A methionine on one of the target's helices lies in the middle of this binding site, with nonpolar neighbors to one side and polar ones around the rim. The target is a response regulator from the Terrabacteria group, and the design facing it is a 65-residue minibinder.

Target sequence: MKSYKILVADDETSIRTMLEMILSADGHEVISVSDGRETLEYLKNNTPDAILLDVRMPDISGLEICSRVKRVSRLKNVPVILLTAMDDQQTQREAKLARADGIIYKPLSGKNLRTRVRSIIEGTAQGFEPEP

Starting binder sequence: VERLVRRIRRFMRRHRIPGEDTLELIMREQEGEELIDMLEEFMRFLIRRERERRRRARGGGRPSQ

Backbone model:
Amino acid sequence: MKSYKILVADDETSIRTMLEMILSADGHEVISVSDGRETLEYLKNNTPDAILLDVRMPDISGLEICSRVKRVSRLKNVPVILLTAMDDQQTQREAKLARADGIIYKPLSGKNLRTRVRSIIEGTAQGFEPEP
Amino acid sequence: VERLVRRIRRFMRRHRIPGEDTLELIMREQEGEELIDMLEEFMRFLIRRERERRRRARGGGRPSQ
């Protein structure tokens, strides 16, 4: 199975630990950061294969970071997957406006997370789910 | 499941590894076979982190102040 380099950004330690656990168990190299400033600092000199990005971070929202990433030629084709607890139409609309490649809703599911992340990176599934 | 959770907590306490919030997150979000799989994965993850800590403590001389 192919391994990817994945940047994960979330300000909650339990979420970062869970993402590291799930994604590294699937063979990926995981780089984790705890806020938007650290996210941008990593991206300054590095191009990961994908970015998992919490929408609500204390300094810079994931939506803003996603918009910035999509304006940079080196980074604009890197899949950005937003993580959010807000399962509503407004949040999905905002993610699409920021040009995110998908949303994953909290609470996280181990098998679902691994499958969705890989599928979005490889372009084999849509990144947005219909609202229930 | 109860015994596995107690073993994970004992491991974290014994080695001073933070992770109770992550353990509680797993227990809240997962059920059945998936819960067991995730708890076992968490235990493997914690063992890896402890192995890395031990390597750091053994493998270097103490850094100078």

That methionine is target Met21. The binder's third helix lies across it, while the second helix meets the stretch from target Ser14 to Met18. All the structures and binding effects described here come from computation, and none from experiment. Each step alters the working design, meaning the best one so far, and is judged against it.

Problem: Binder Phe45, in the third helix, rests against target Thr17, Glu20 and Met21. What does p.Phe45Met do?

Solution: The predicted effect is negative, and Phe45 stays. The variant cannot be placed reliably on the target, so its contacts are unknown. A flexible chain may cover this surface less well than a flat ring.

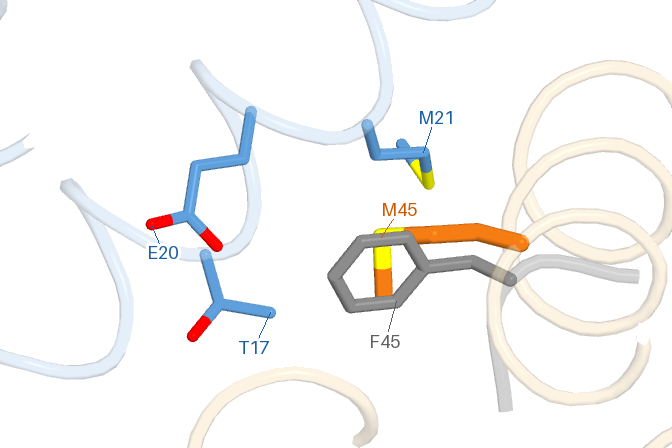
The p.Phe45Met site, with the old side chain in gray, the new one in orange, and target Thr17, Glu20 and Met21 in blue. Dashes in these pictures mark polar contacts in a single prediction; the text follows the consensus of the predictions, so the two can differ.

Problem: Binder Leu25, in the second helix, touches target Ser14, Ile15 and Met18, while binder Phe42, in the third, touches Met21. How do p.Leu25Ile and p.Phe42His fare together?

Solution: The pair comes out far behind in the prediction and is dropped. No trustworthy bound arrangement emerges. Isoleucine branches closer to the backbone and histidine is more polar than phenylalanine, so either could disturb the packing.

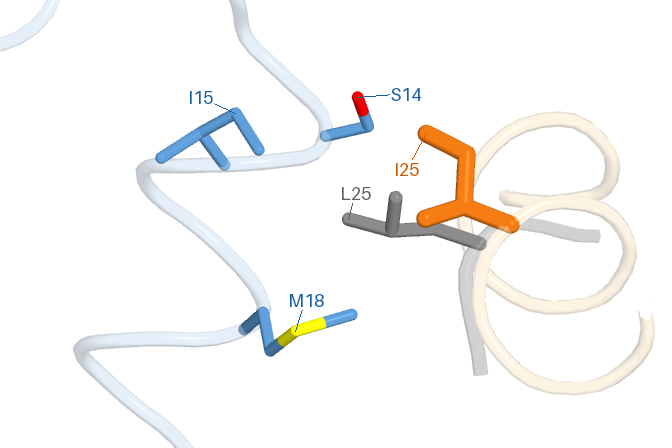
The p.Leu25Ile site with target Ser14, Ile15 and Met18.

Problem: Binder Gln30, in a loop, hydrogen-bonds to the backbone of target Leu108, and binder Phe42 lies against target Met21. What follows from p.Gln30Tyr with p.Phe42Trp?

Solution: Predicted affinity falls, and neither is kept. Tyr30 retains the backbone bond and reaches target Met18, while Trp42 touches target Thr17 as well as Met21. These added contacts do not explain the decline.

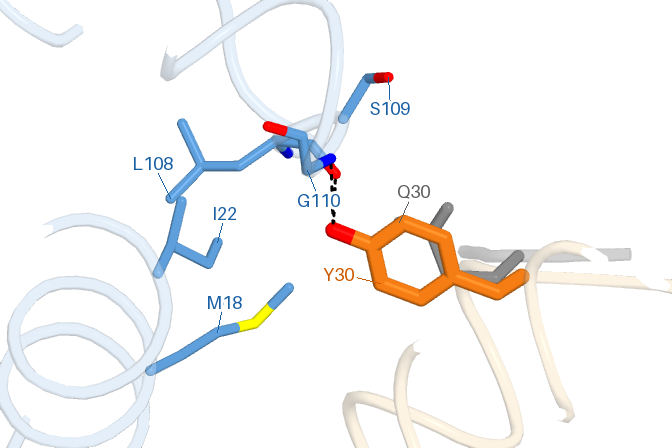
The p.Gln30Tyr site with target Met18, Ile22, Leu108, Ser109 and Gly110.

Problem: Binder Met38, in the third helix, nestles among target Met18, Met21 and Ile22. What happens with p.Met38Ile?

Solution: The substitution is predicted to destabilize the complex, so Met38 remains. Ile38 only grazes target Met18, Met21 and Gly110. Although nonpolar, it probably lacks the reach to fill this patch.

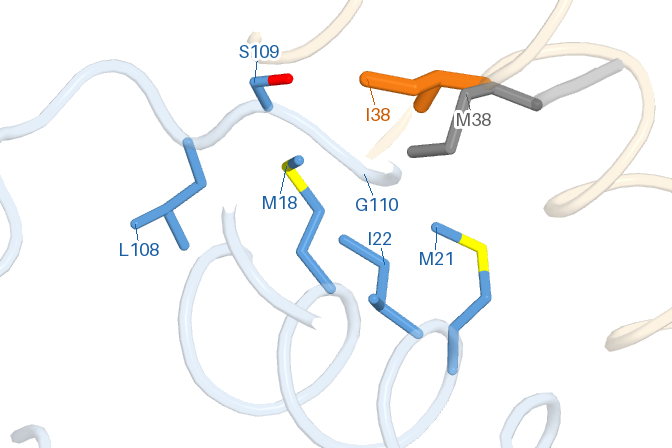
A view of p.Met38Ile among target Met18, Met21, Ile22 and Gly110.

Problem: Binder Glu41, also in the third helix, leans on target Met21. How does p.Glu41Ile compare?

Solution: The prediction is essentially unchanged, and the working design keeps Glu41. Ile41 still touches Met21, while the hydrogen bond from binder Arg48 to target Ser24 is lost. Simply making this position nonpolar appears to bring no net gain.

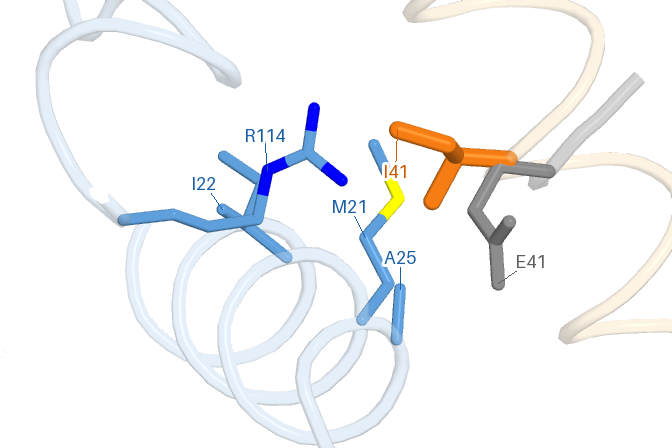
A view of p.Glu41Ile near target Met21, Ile22, Ala25 and Arg114.

Problem: Binder Glu41 touches target Met21, whereas binder Arg49, two turns along, has no steady partner on the target. What comes of p.Glu41Met with p.Arg49Lys?

Solution: Predicted affinity rises sharply, and both substitutions enter the working design. Met41 spreads over target Met21, Ile22 and Ala25, and Lys49 forms a salt bridge with target Glu20. Broader nonpolar packing and charge pairing could each help, but this step cannot separate them.

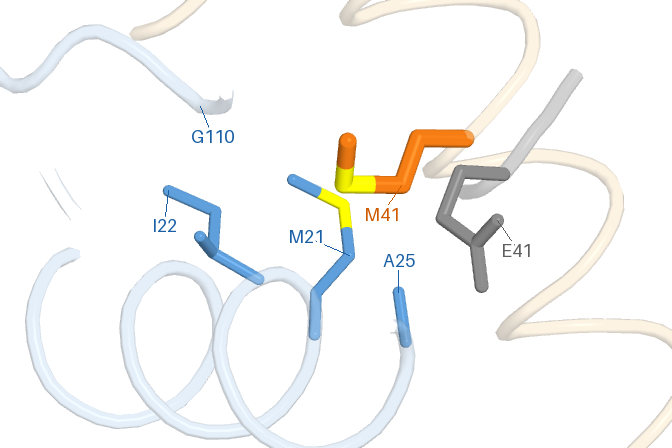
The p.Glu41Met site with target Met21, Ile22, Ala25 and Gly110.

Problem: Binder Met41 now covers target Met21, Ile22 and Ala25. With Lys49 in place, what does p.Met41Ile do?

Solution: The predicted effect is strongly negative, and Met41 is retained. Ile41 reaches only Met21, and binder Met38 loses touch with target Met18. Since isoleucine and glutamate perform alike in the earlier comparison, methionine's long, unbranched, nonpolar chain probably supplies much of the previous gain.

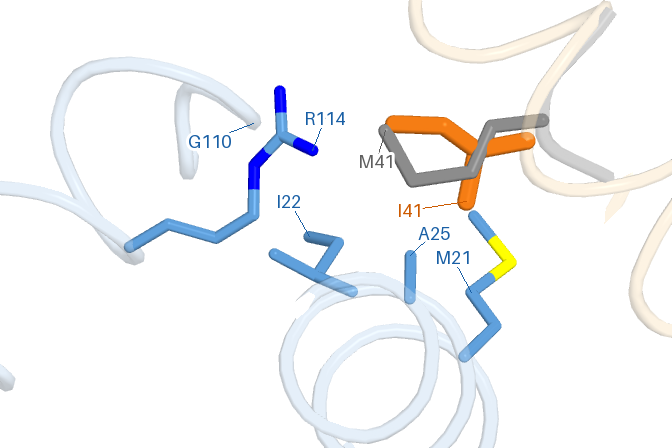
A view of p.Met41Ile near target Met21, Ile22, Ala25, Gly110 and Arg114.

Problem: Binder Gln30 bonds to the backbone of target Leu108, and binder Met43, in the third helix, makes no lasting target contact. How do p.Gln30Leu and p.Met43Leu fare?

Solution: Together they are predicted to destabilize the complex greatly, and both are discarded. Leu30 merely brushes Leu108, and Leu43 finds no steady partner. Binder Glu34 loses its hydrogen bond to the backbone of target Gly110, and binder Met38 leaves target Met18. A leucine side chain cannot hydrogen-bond, which may loosen this edge, though the change at binder position 43 could also contribute.

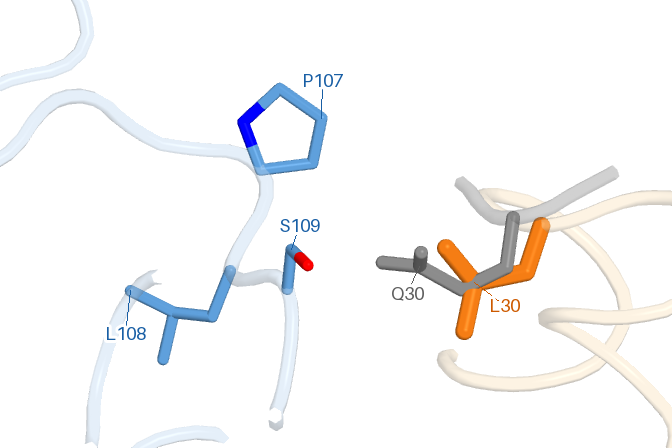
The p.Gln30Leu site with target Pro107, Leu108 and Ser109.

Problem: Binder Asp21, in the second helix, sits against target Ser14. What is the effect of p.Asp21Tyr?

Solution: The variant comes out behind in the prediction, leaving Asp21 in place. Tyr21 hardly meets Ser14. A bulky ring may fit this polar rim less well than a short acidic side chain.

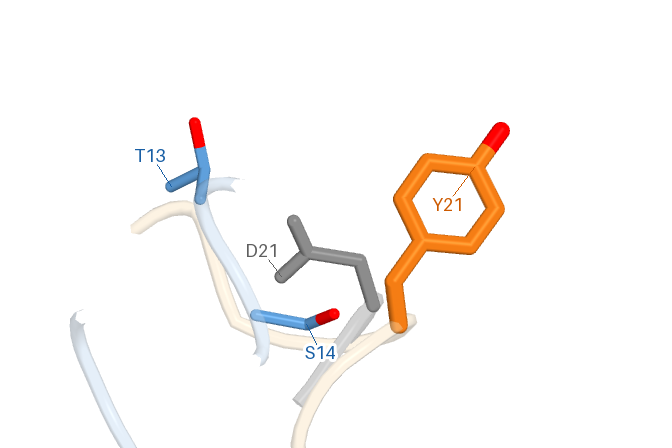
A view of p.Asp21Tyr beside target Thr13 and Ser14.

Problem: Next door, binder Thr22 contacts target Ser14 and Thr17. What happens with p.Thr22Val?

Solution: Predicted affinity holds about level, and Thr22 stays. Val22 touches the same residues. Valine resembles threonine with a methyl in place of the hydroxyl, so shape seems to matter more here than polarity.

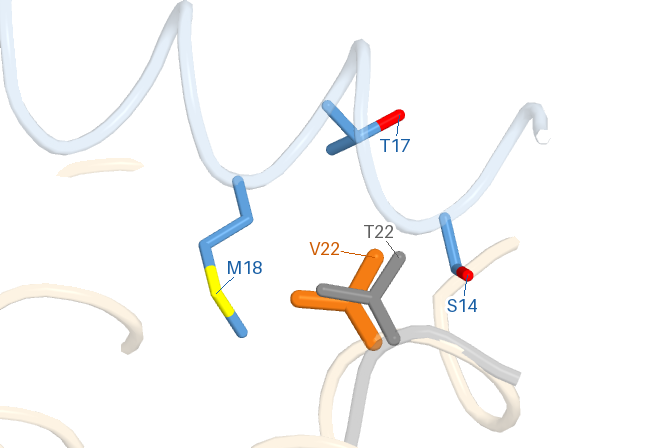
The p.Thr22Val site with target Ser14, Thr17 and Met18.

Problem: Binder Phe42 lies against target Met21. How does p.Phe42Leu fare on its own?

Solution: The two designs are roughly tied in the prediction, and Phe42 is kept. Leu42 preserves the Met21 contact, suggesting that an aromatic ring is optional. Histidine and tryptophan each appear alongside another substitution, so their own effects here remain unknown.

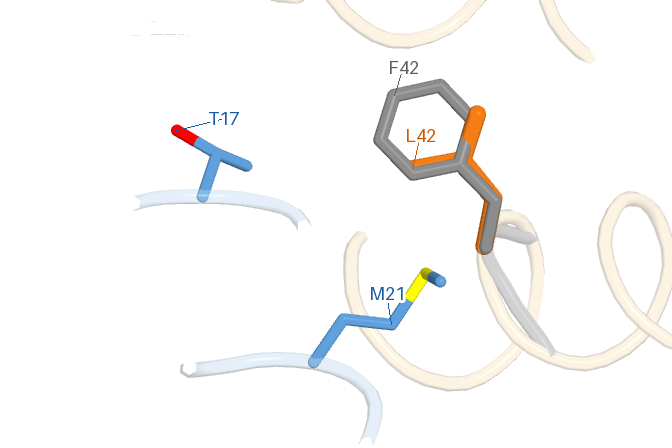
A view of p.Phe42Leu beside target Thr17 and Met21.

Problem: Binder Met38 fits against target Met18, Met21 and Ile22. What follows from p.Met38Glu?

Solution: Predicted affinity falls steeply, and the substitution is rejected. Glu38 gives up that packing and hydrogen-bonds to the backbone of target Gly110, while binder Glu34 loses its own bond there. The likely cost is a charge beside a nonpolar patch, with one hydrogen bond merely replacing another.

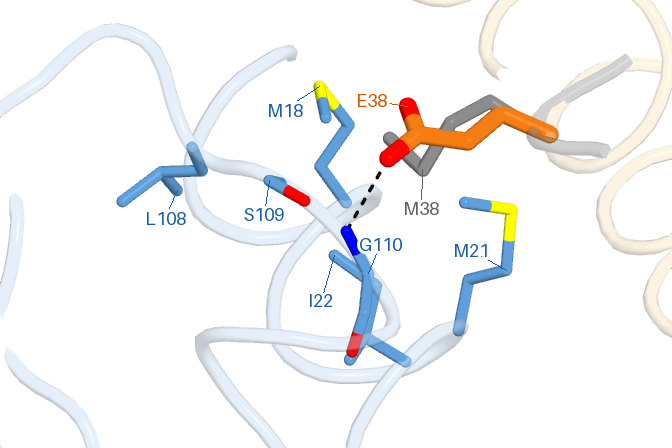
The p.Met38Glu site with target Met18, Met21, Ile22 and Gly110.

Problem: The ring of binder Phe45 spans target Thr17, Glu20 and Met21. What does p.Phe45Glu do?

Solution: This variant comes out far behind in the prediction and is set aside. It has no dependable placement on the target. Plausibly, glutamate both removes nonpolar cover from Met21 and repels target Glu20.

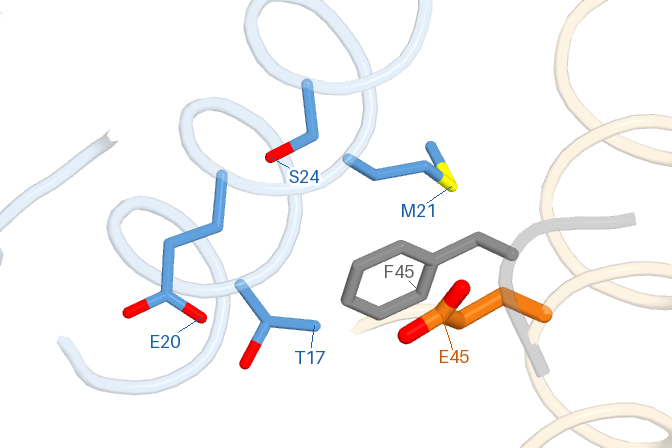
A view of p.Phe45Glu near target Thr17, Glu20, Met21 and Ser24.

Problem: Starting again from binder Phe45 on target Thr17, Glu20 and Met21, how does p.Phe45Val compare?

Solution: The predicted effect is large and negative, so Phe45 remains. The bound arrangement is again uncertain. Valine is nonpolar but small and poorly suited to helices. Taken with methionine's milder setback and glutamate's severe one, this suggests a need for a broad nonpolar surface.

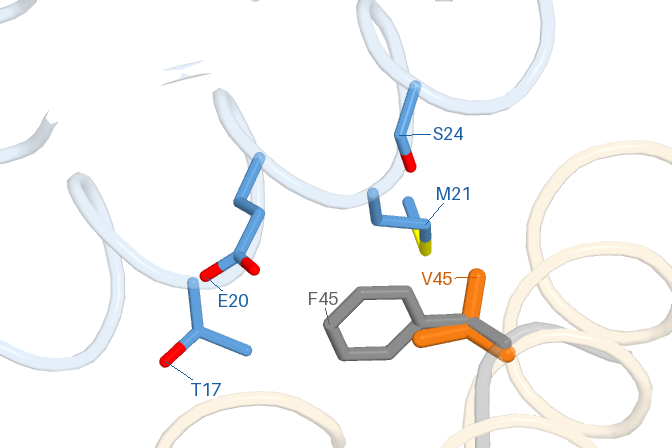
The p.Phe45Val variant overlaid on the earlier design's pose, with target Thr17, Glu20, Met21 and Ser24.

Problem: Binder Asp21 touches target Ser14, and binder Lys49 pairs with target Glu20. What comes of p.Asp21His with p.Lys49Gln?

Solution: The combination is predicted to destabilize the complex and is not carried forward. His21 only skims Ser14, and Gln49 scarcely meets Glu20. Neutral glutamine cannot form the salt bridge, but a ring at binder position 21 is also unfavorable in the tyrosine step, so either change may be responsible.

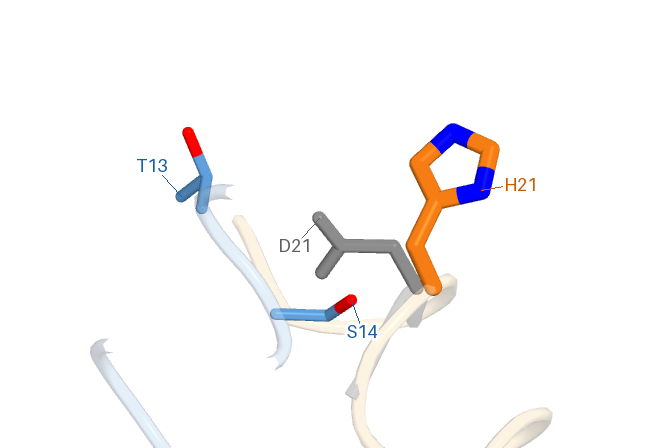
The p.Asp21His site with target Thr13 and Ser14.

Problem: In the third helix, binder Arg48 hydrogen-bonds to target Ser24, and binder Lys49 bridges to target Glu20. How do p.Arg48Val and p.Lys49Ser fare together?

Solution: Predicted affinity falls a long way, and the working design keeps both basic residues. No reliable model of the contacts results. The short, uncharged replacements probably cannot maintain those polar links and may weaken the helix, though their shares cannot be told apart.

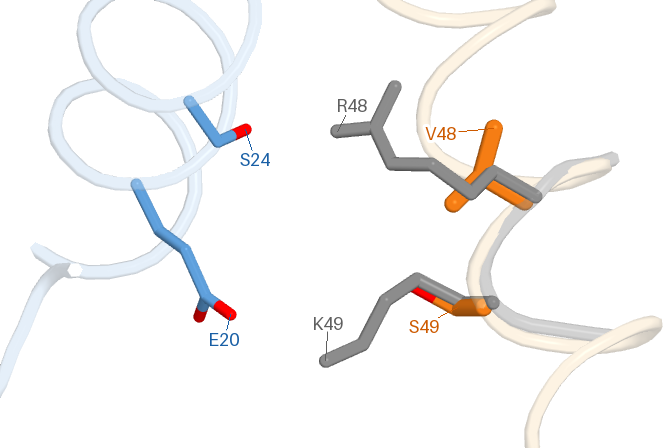
The variant with p.Arg48Val and p.Lys49Ser overlaid on the earlier design's pose, with target Glu20 and Ser24.

Problem: Binder Leu25 rests on target Ser14, Ile15 and Met18. What happens with p.Leu25Arg?

Solution: The variant comes out ahead in the prediction and becomes the working design. Arg25 keeps those contacts and adds a salt bridge to target Glu12 and a hydrogen bond to Ser14. Its hydrocarbon stem apparently stands in for leucine while its charged tip reaches polar partners. Binder Met38 loses contact with target Met18, so that contact seems dispensable here.

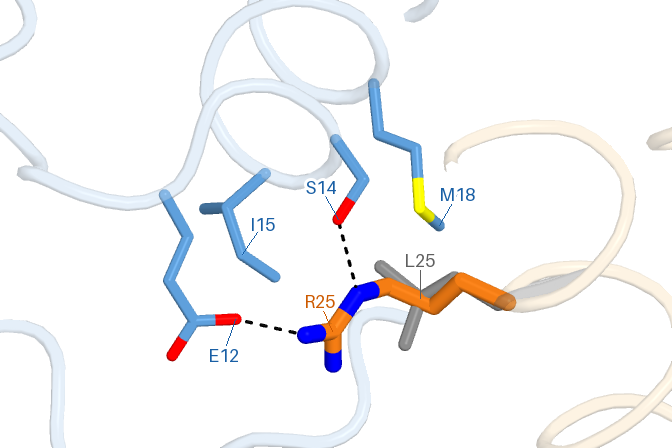
A view of p.Leu25Arg among target Glu12, Ser14, Ile15 and Met18.

The best design overall carries p.Leu25Arg, p.Glu41Met and p.Arg49Lys. It comes out far ahead of the starting design in the prediction, and its interface is modelled with confidence.

Final binder sequence: VERLVRRIRRFMRRHRIPGEDTLERIMREQEGEELIDMLEMFMRFLIRKERERRRRARGGGRPSQ

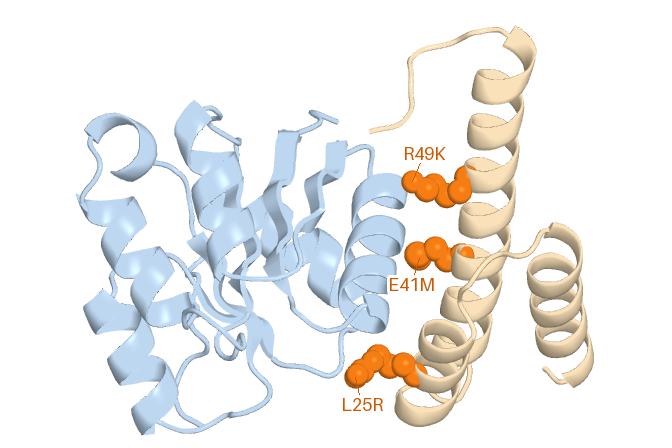
The whole final complex, with the target in pale blue, the binder in pale orange, and the side chains that differ from the start as orange spheres.

For this target, the predictions favor a binder that surrounds target Met21 with nonpolar side chains of the proper reach. That means methionine at binder positions 38 and 41, together extending to target Ile22 and Ala25, and a broad phenylalanine ring at binder position 45. There is more freedom at binder position 42, which accepts phenylalanine or leucine, and at 22, which accepts threonine or valine.

Around that center, the predictions favor polar partners. Binder Arg25 combines packing with a salt bridge to target Glu12, and the short binder Asp21 suits target Ser14. The best design also pairs binder Lys49 with target Glu20, binder Arg48 with target Ser24, and binder Gln30 with the backbone of target Leu108, although the support for these comes only from combined substitutions. Binder Glu34 bonds to the backbone of target Gly110 but is never itself varied.

The binder choices to avoid, by these predictions, are isoleucine or glutamate in place of either interface methionine, a smaller or acidic residue at position 45, a bulky ring at 21 and, more tentatively, side chains that give up the polar links at 30, 48 and 49.